Interviewer: The target is a phage tail collar domain from the Terrabacteria group, possibly one domain of a larger protein. The site is a helical stretch and its neighbouring loops, and the binder is a nanobody, numbered sequentially rather than by an antibody scheme.

The target sequence is MDPLLGDLELFPYGFAPAHWMECAGQILGISQNQALYSLIGTTFGGNGTTTFMLPNIPEDKCPYGMRYYICIQGMYPSRN

The starting nanobody is QVQLQESGGGLVQAGGSLRLSCAASGTTVSNNLTGWYRQAPGKEREFVATILVRGRLEYADSVKGRFTISRDNAKNTVYLQMNSLKPEDTAVYYCAVLDVYLSETWYWGQGTQVTVSS

Folding the sequences together gives this model.
């Protein structure tokens, strides 16, 4: 099943698989991540003009030594 | 061809209200990020309010509690209700759509002037 853009997943790998980023509160540019910005906006921070932020889910909030990752390149979620 | 047409700007005294409208064609407001940005003389364009694709409303801190963004999907129109206006709200207000389906690009209206006198 193909991931949707903005999906959150727990992964055990210790590295971000292709098309995913660790949920570590990174600042992203809106112009380079327009589709993701359209979905999550500034929910997790950023100025809403040039920047937004990813969720920050630290290791102690994650089970079994896993980490949360967000899909930064995937199918755009469709509305019904 | 995407077109955005703003209306509702004007001159108003401090404490007053205005309602801005943005009629869209060539894109849909219900499926895309839509919102309002403003640019005061000598300043950079800044975020005011948006409706995310999932329907979540977001506001700049400077307008929270005073401005309300909404949309009418049947009319393909986005609104900005501006209450308790202050002289610092004086700016050209731009309607914007980020159309992720057509070309993943921003479309902008021509802008409407809002002037708040003290």
């Amino acid at each position: 099943m193909d991931p949707l853009l903005g999906d959150l997943e727990l992964f055990p790998y210790g590295f971000a698989p292709a098309h995913w980023m660790e949920c570590a509160g990174q600042i992203l540019g809106i112009s380079q991540n327009q589709a993701l910005y359209s979905l999550i906006g500034t929910t997790f921070g950023g100025n809403g003009t040039t920047t937004f932020m990813l969720p920050n889910i630290p290791e102690d909030k994650c089970p079994y030594g896993m980490r949360y990752y967000i899909c930064i390149q995937g199918m755009y979620p469709s509305r019904n | 061809q995407v077109q955005l047409q703003e209306s509702g700007g004007g001159l108003v005294q401090a404490g007053g209200s205005l309602r801005l409208s943005c009629a869209a064609s060539g894109t849909t407001v219900s499926n895309n990020l839509t919102g309002w940005y403003r640019q005061a003389p000598g300043k950079e364009r800044e975020f005011v309010a948006t409706i995310l694709v999932r329907g979540r409303l977001e506001y700049a801190d400077s307008v929270k509690g005073r401005f309300t963004i909404s949309r009418d999907n049947a009319k393909n129109t986005v609104y900005l209700q501006m209450n308790s206006l202050k002289p610092e709200d004086t700016a050209v207000y731009y309607c914007a759509v980020l159309d992720v389906y057509l070309s993943e690009t921003w479309y902008w209206g021509q802008g409407t002037q809002v002037t708040v006198s003290s």

What kind of evidence do we have?

Designer: Every structure and outcome here is computed, and no affinity is measured. Each design mutates the incumbent, the best binder so far, and is compared with it.

Interviewer: Take L52H+R56Q, in CDR2. L52 rests on target I40 and G41, while R56 grazes target T43. Is the pair predicted to be deleterious to binding?

Designer: Yes, deleterious. The model cannot place this binder with confidence. Polar histidine may suit leucine's nonpolar contact poorly, but the two mutations cannot be separated here.

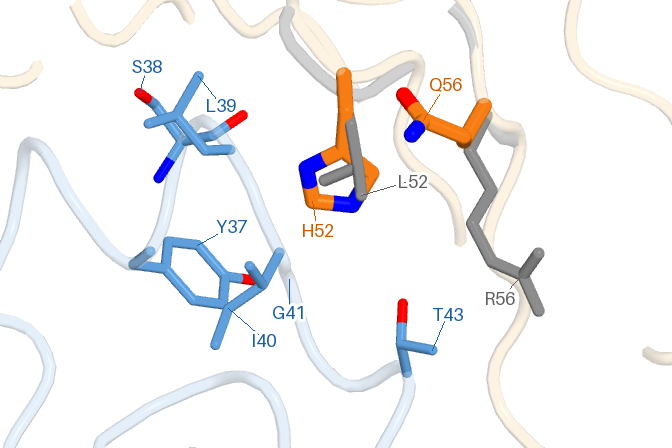
L52H+R56Q near target I40, G41 and T43, with old side chains gray, new ones orange and target residues blue. Each close-up shows one of several predicted models, with close polar atoms joined by dashes; only those that persist from model to model count as bonds in the text.

Interviewer: R54, also in CDR2, only brushes target L39 and R79. Can R54L out-bind the incumbent in the predictions?

Designer: Yes, it can, and it becomes the incumbent. L54 settles against target L39, though binder V100 loses contact with target A35. Leucine probably helps by offering a hydrophobic partner and removing a positive charge near the target's arginine.

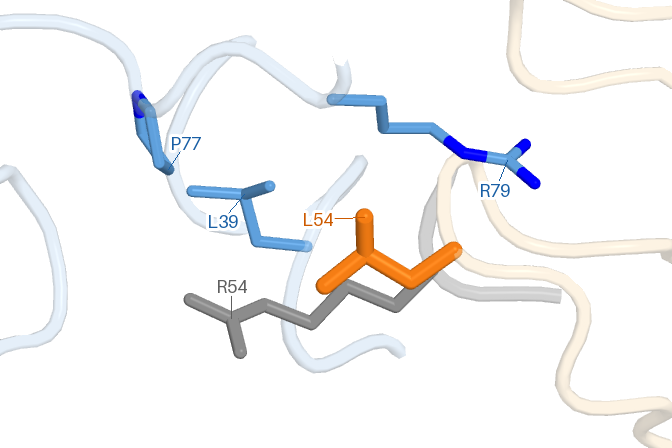
R54L beside target L39, P77 and R79.

Interviewer: E58 in CDR2 lies against target G41 and T42, and hydrogen-bonds to the side chains and backbones of target T42 and T43. Rate E58N for predicted binding: helps, hurts, or neutral?

Designer: It helps greatly and is carried forward. N58 still lies against target T42, bonding to its backbone and to target T43. Fewer bonds remain, so the gain may come from a shorter, neutral amide being cheaper to bury than a charged carboxylate.

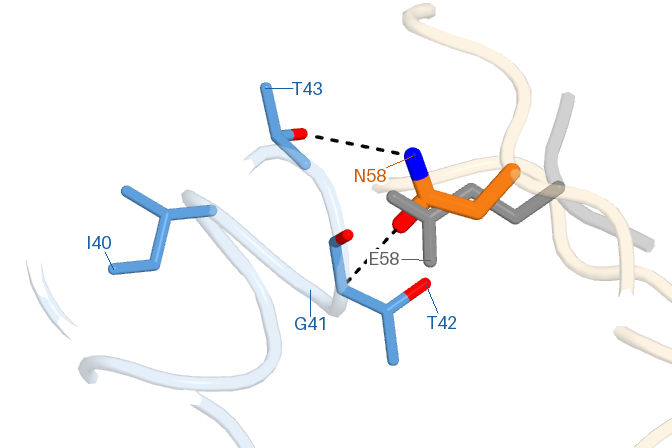
E58N with the target stretch from I40 to T43.

Interviewer: In CDR3, L98 contacts target Q34 and Y101 contacts target Y76. Is L98T+Y101I deleterious to modelled binding?

Designer: Yes, it is. I101 still meets target Y76, but T98 hardly reaches target Q34. That weakened packing could be responsible, though neither mutation is isolated.

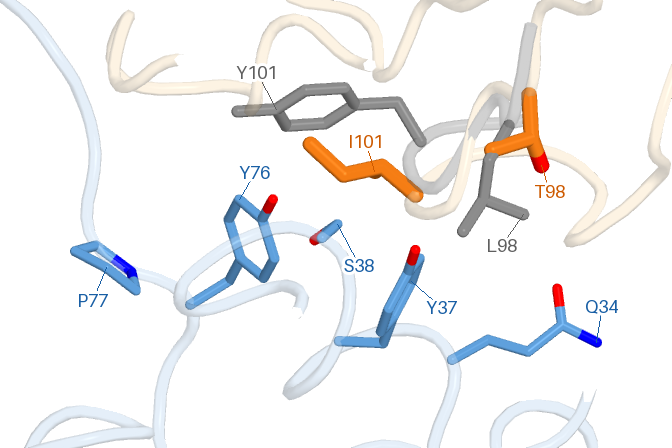
L98T+Y101I near target Q34 and Y76.

Interviewer: Next is L52F+N58S. L52 covers target I40 and G41, and N58 bonds to target T42 and T43. Is this variant expected to out-bind the incumbent?

Designer: No, it falls far short, and no reliable bound arrangement emerges. Phenylalanine may be too bulky, serine too short, or both.

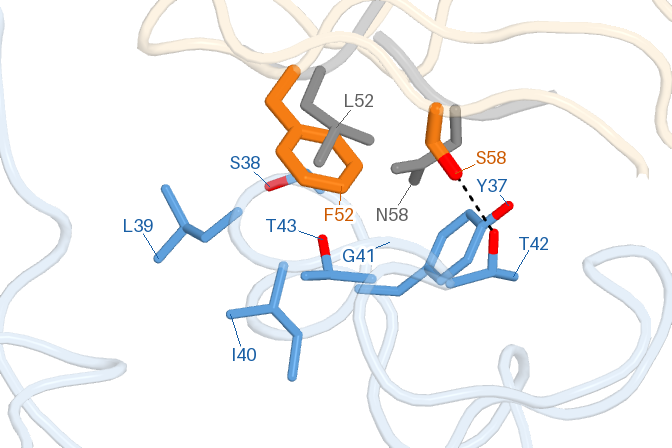
L52F+N58S along target I40, G41, T42 and T43.

Interviewer: How does the model rate L52V, which changes only that leucine over target I40 and G41?

Designer: It hurts. V52 contacts target L39 instead, and binder L54 comes away from target R79. New contacts elsewhere do not compensate. Valine is hydrophobic too, but apparently lacks the reach to fill leucine's place.

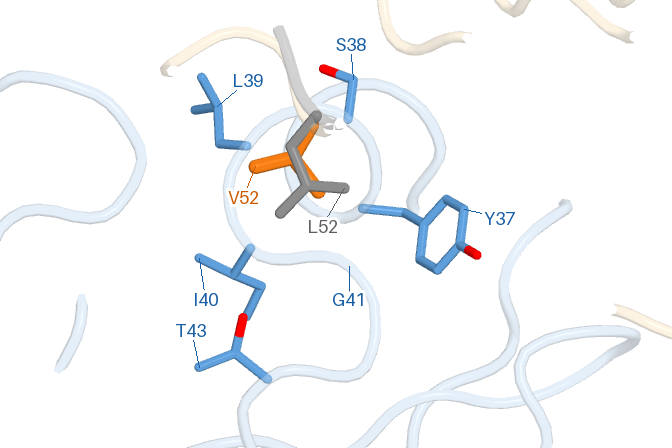
L52V beside target L39, I40 and G41.

Interviewer: L33 in CDR1 sits against target Y37 and S38. Is L33Y deleterious to predicted binding?

Designer: No, it is neutral, so L33 stays. Y33 keeps both contacts and adds a hydrogen bond to target Y37, but binder W106 stops packing against that same tyrosine. The gain and loss may cancel.

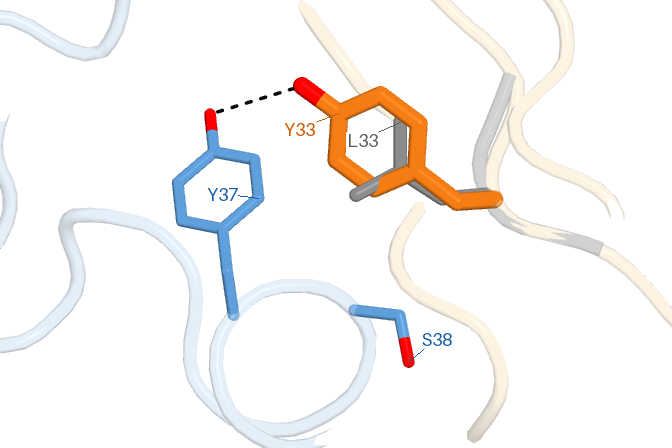
L33Y facing target Y37 and S38.

Interviewer: Consider N58S alone, replacing the asparagine bonded to target T42 and T43. Can it beat the incumbent's computed binding?

Designer: No, it falls well behind. S58 scarcely touches either threonine, and the hydrogen bonds are gone. Serine is polar but seems too short to bridge the gap. This mutation could account for much of the loss with L52F+N58S, leaving phenylalanine's effect unknown.

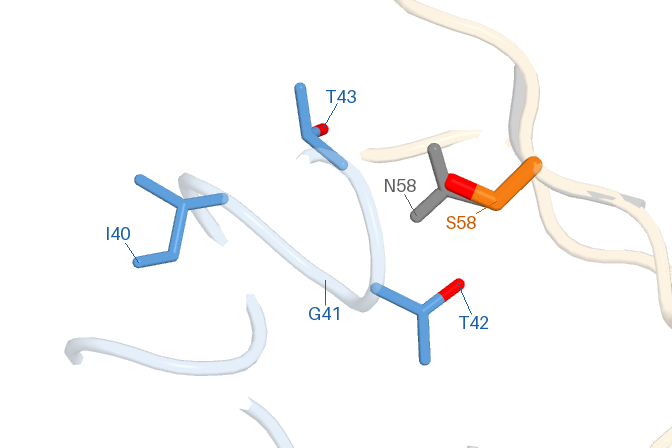
N58S near target T42 and T43.

Interviewer: Rate L33I, at the leucine against target Y37 and S38. What is the prediction?

Designer: It hurts badly. I33 touches the same two residues, and the binder's own Y37 even gains a bond to the backbone of target G48, so the contacts don't explain it. Branching next to the backbone may fit poorly, since leucine and tyrosine both branch further out.

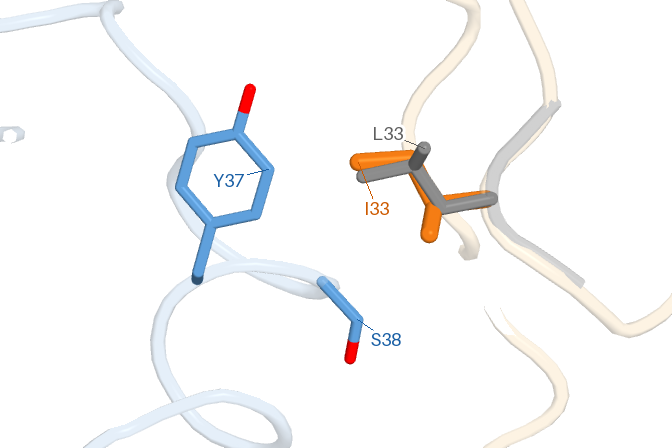
I33 replacing L33 beside target Y37 and S38.

Interviewer: In the incumbent, L54 leans on target L39 and R79. Is L54I predicted to be deleterious?

Designer: Yes, deleterious. I54 makes only glancing contact with either, and binder V53 loses target Y76. The two side chains are isomers, so shape seems to matter here as well as hydrophobicity.

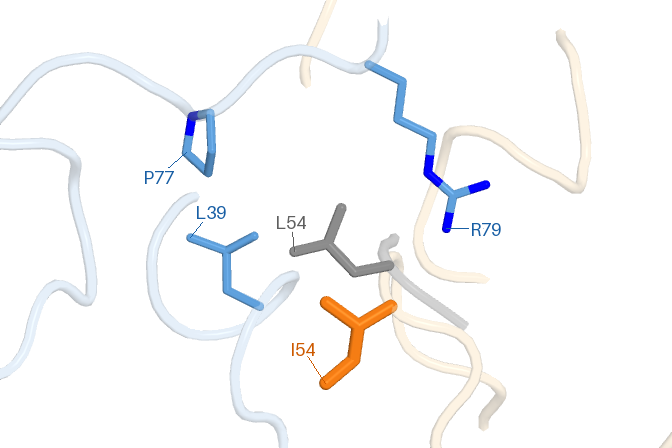
L54I with target L39, P77 and R79.

Interviewer: Now Y101K+E104D, in CDR3. Y101 touches target Y76, and E104 bonds through its backbone to target Q34. Can this pair out-bind the incumbent in the model?

Designer: Yes, it can, and both mutations are kept. K101 still lies against target Y76. D104 retains the backbone bond and adds a side-chain bond to target Q34, which binder V100 now touches too. A closer fit around that glutamine is a plausible reason, but neither mutation can take sole credit.

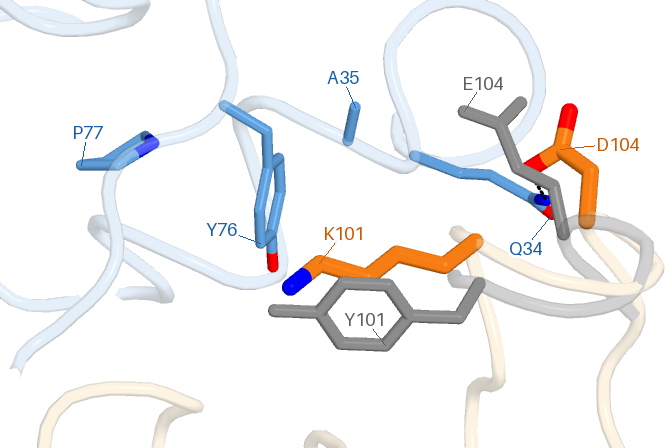
Y101K+E104D near target Q34, A35 and Y76.

Interviewer: D104 bonds to target Q34 through both backbone and side chain. For predicted binding, does D104F help, hurt, or do neither?

Designer: It is neutral, and D104 remains. F104 keeps the backbone bond and spreads over target Q34, A35 and Y76, while binder R56 gains a bond to target T43. However, the aspartate's side-chain bond is gone, and binder V100 and K101 lose contacts with the residues the ring now covers. It looks like an even trade.

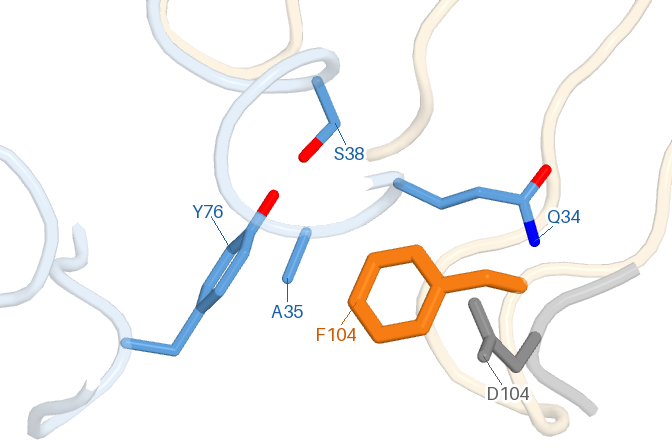
D104F among target Q34, A35, S38 and Y76.

Interviewer: N58P+L98I replaces the asparagine bonded to target T42 and T43 and the leucine against target Q34. Is it deleterious to modelled binding?

Designer: Yes, severely. P58 only skims the threonines, I98 shifts to target Y37, and several other contacts rearrange. Proline has no polar side chain to make asparagine's bonds, a likely cause given N58S, although L98I may contribute.

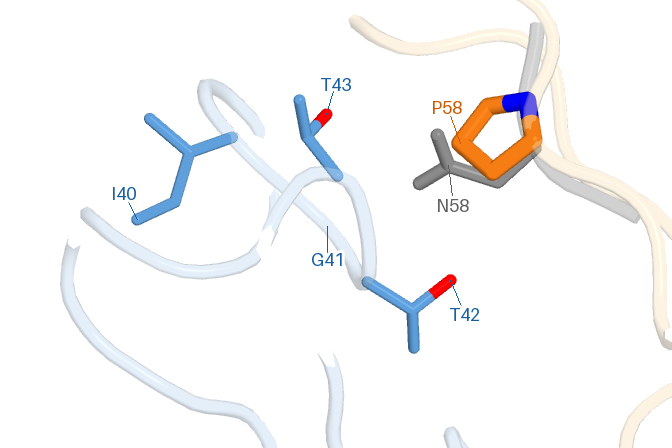
N58P beside target I40, G41, T42 and T43.

Interviewer: K101 rests against target Y76. Is K101L expected to out-bind the incumbent?

Designer: No, it ties, so lysine stays. L101 meets the same tyrosine, with some reshuffling at binder V53 and V100. This suggests that lysine's charge is dispensable and that a hydrocarbon surface is enough for the ring.

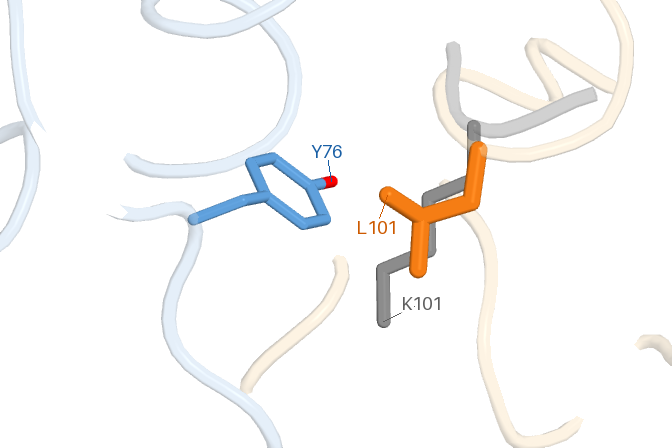
K101L next to target Y76.

Interviewer: Rate L52N in the predictions, given that leucine lies over target I40 and G41.

Designer: It hurts heavily, and the binder's placement becomes uncertain. Asparagine is close to leucine in shape but polar, so this spot probably needs nonpolar character as well as reach.

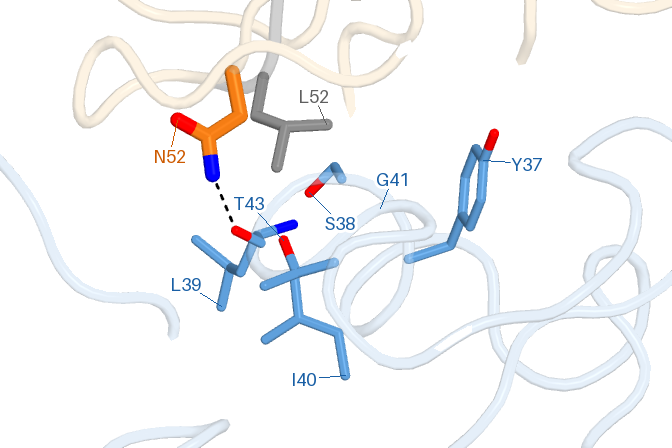
L52N near target I40 and G41.

Interviewer: G55 in CDR2 has only faint contact with target R79. Is G55P deleterious to computed binding?

Designer: Yes, strongly. P55 makes no lasting target contact. Binder L54 loses both its packing and its backbone bond with target R79, and binder V53 leaves target Y76. Glycine permits backbone angles that proline forbids, so the loop likely changes shape and displaces these neighbours.

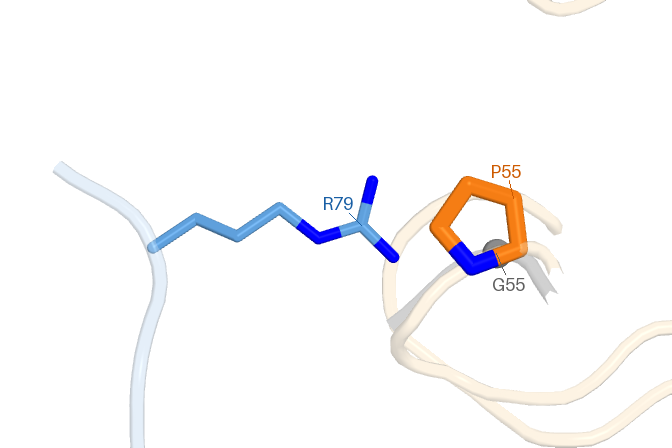
G55P near target R79.

Interviewer: In the incumbent, R56 lies against target T43. Can R56S do better in the predictions?

Designer: No, it ties, and R56 is retained. S56 has no stable contact with the target, which suggests that arginine's contact contributes little.

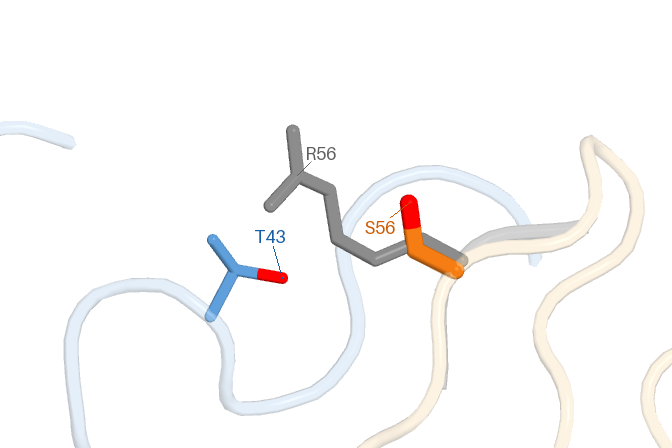
R56S beside target T43.

Interviewer: And how would you rate the predicted effect of R56K, at the same arginine on target T43?

Designer: Neutral, so the incumbent stands. K56 preserves the positive charge and the contact. Since serine does about as well, this position appears tolerant.

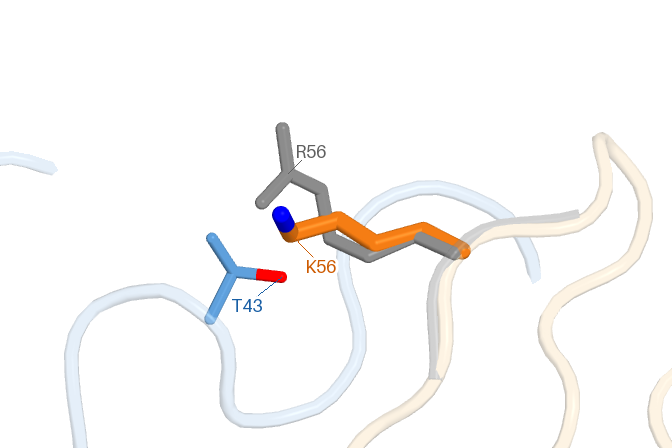
R56K with target T43.

Interviewer: Which design comes out best overall?

Designer: The one carrying R54L+E58N+Y101K+E104D. It is predicted to bind far better than the starting nanobody, and its interface is modelled with confidence.

Its sequence is QVQLQESGGGLVQAGGSLRLSCAASGTTVSNNLTGWYRQAPGKEREFVATILVLGRLNYADSVKGRFTISRDNAKNTVYLQMNSLKPEDTAVYYCAVLDVKLSDTWYWGQGTQVTVSS

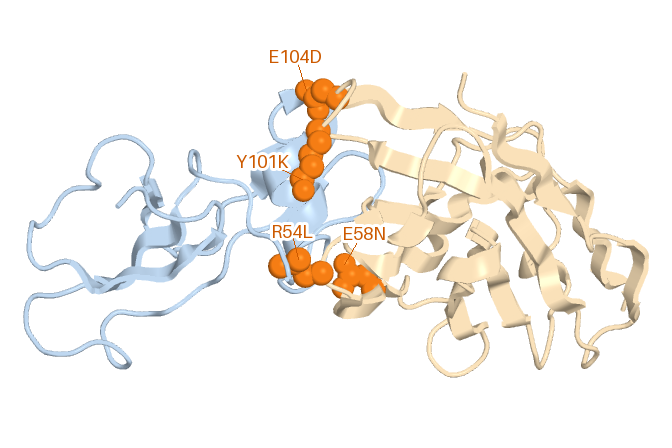
The whole final complex, with the target pale blue, the binder pale orange and side chains that differ from the start as orange spheres.

Interviewer: What does this target want from a binder?

Designer: The predictions favor a closely fitted CDR2: leucine at 52 over target I40 and G41, leucine at 54 against target L39 and R79, glycine rather than proline at 55, and asparagine at 58 bonding to target T42 and T43. In CDR1, position 33 takes leucine or tyrosine against target Y37 and S38.

In CDR3, binder L98, V100, D104 and W106 gather around target Q34, and K101 meets target Y76. Binder V53 pairs backbones with target S38, and framework F47 contacts target G48 and T49. Of these, F47, V53, V100 and W106 are never varied and L98 changes only in pairs, so their requirements remain open.

There is latitude for serine or lysine at binder position 56, leucine at 101 and phenylalanine at 104. The predictions argue against a shorter or polar side chain at 52, isoleucine at 33 or 54, proline at 55, and anything at 58 that is negatively charged or cannot bond to the target's two threonines.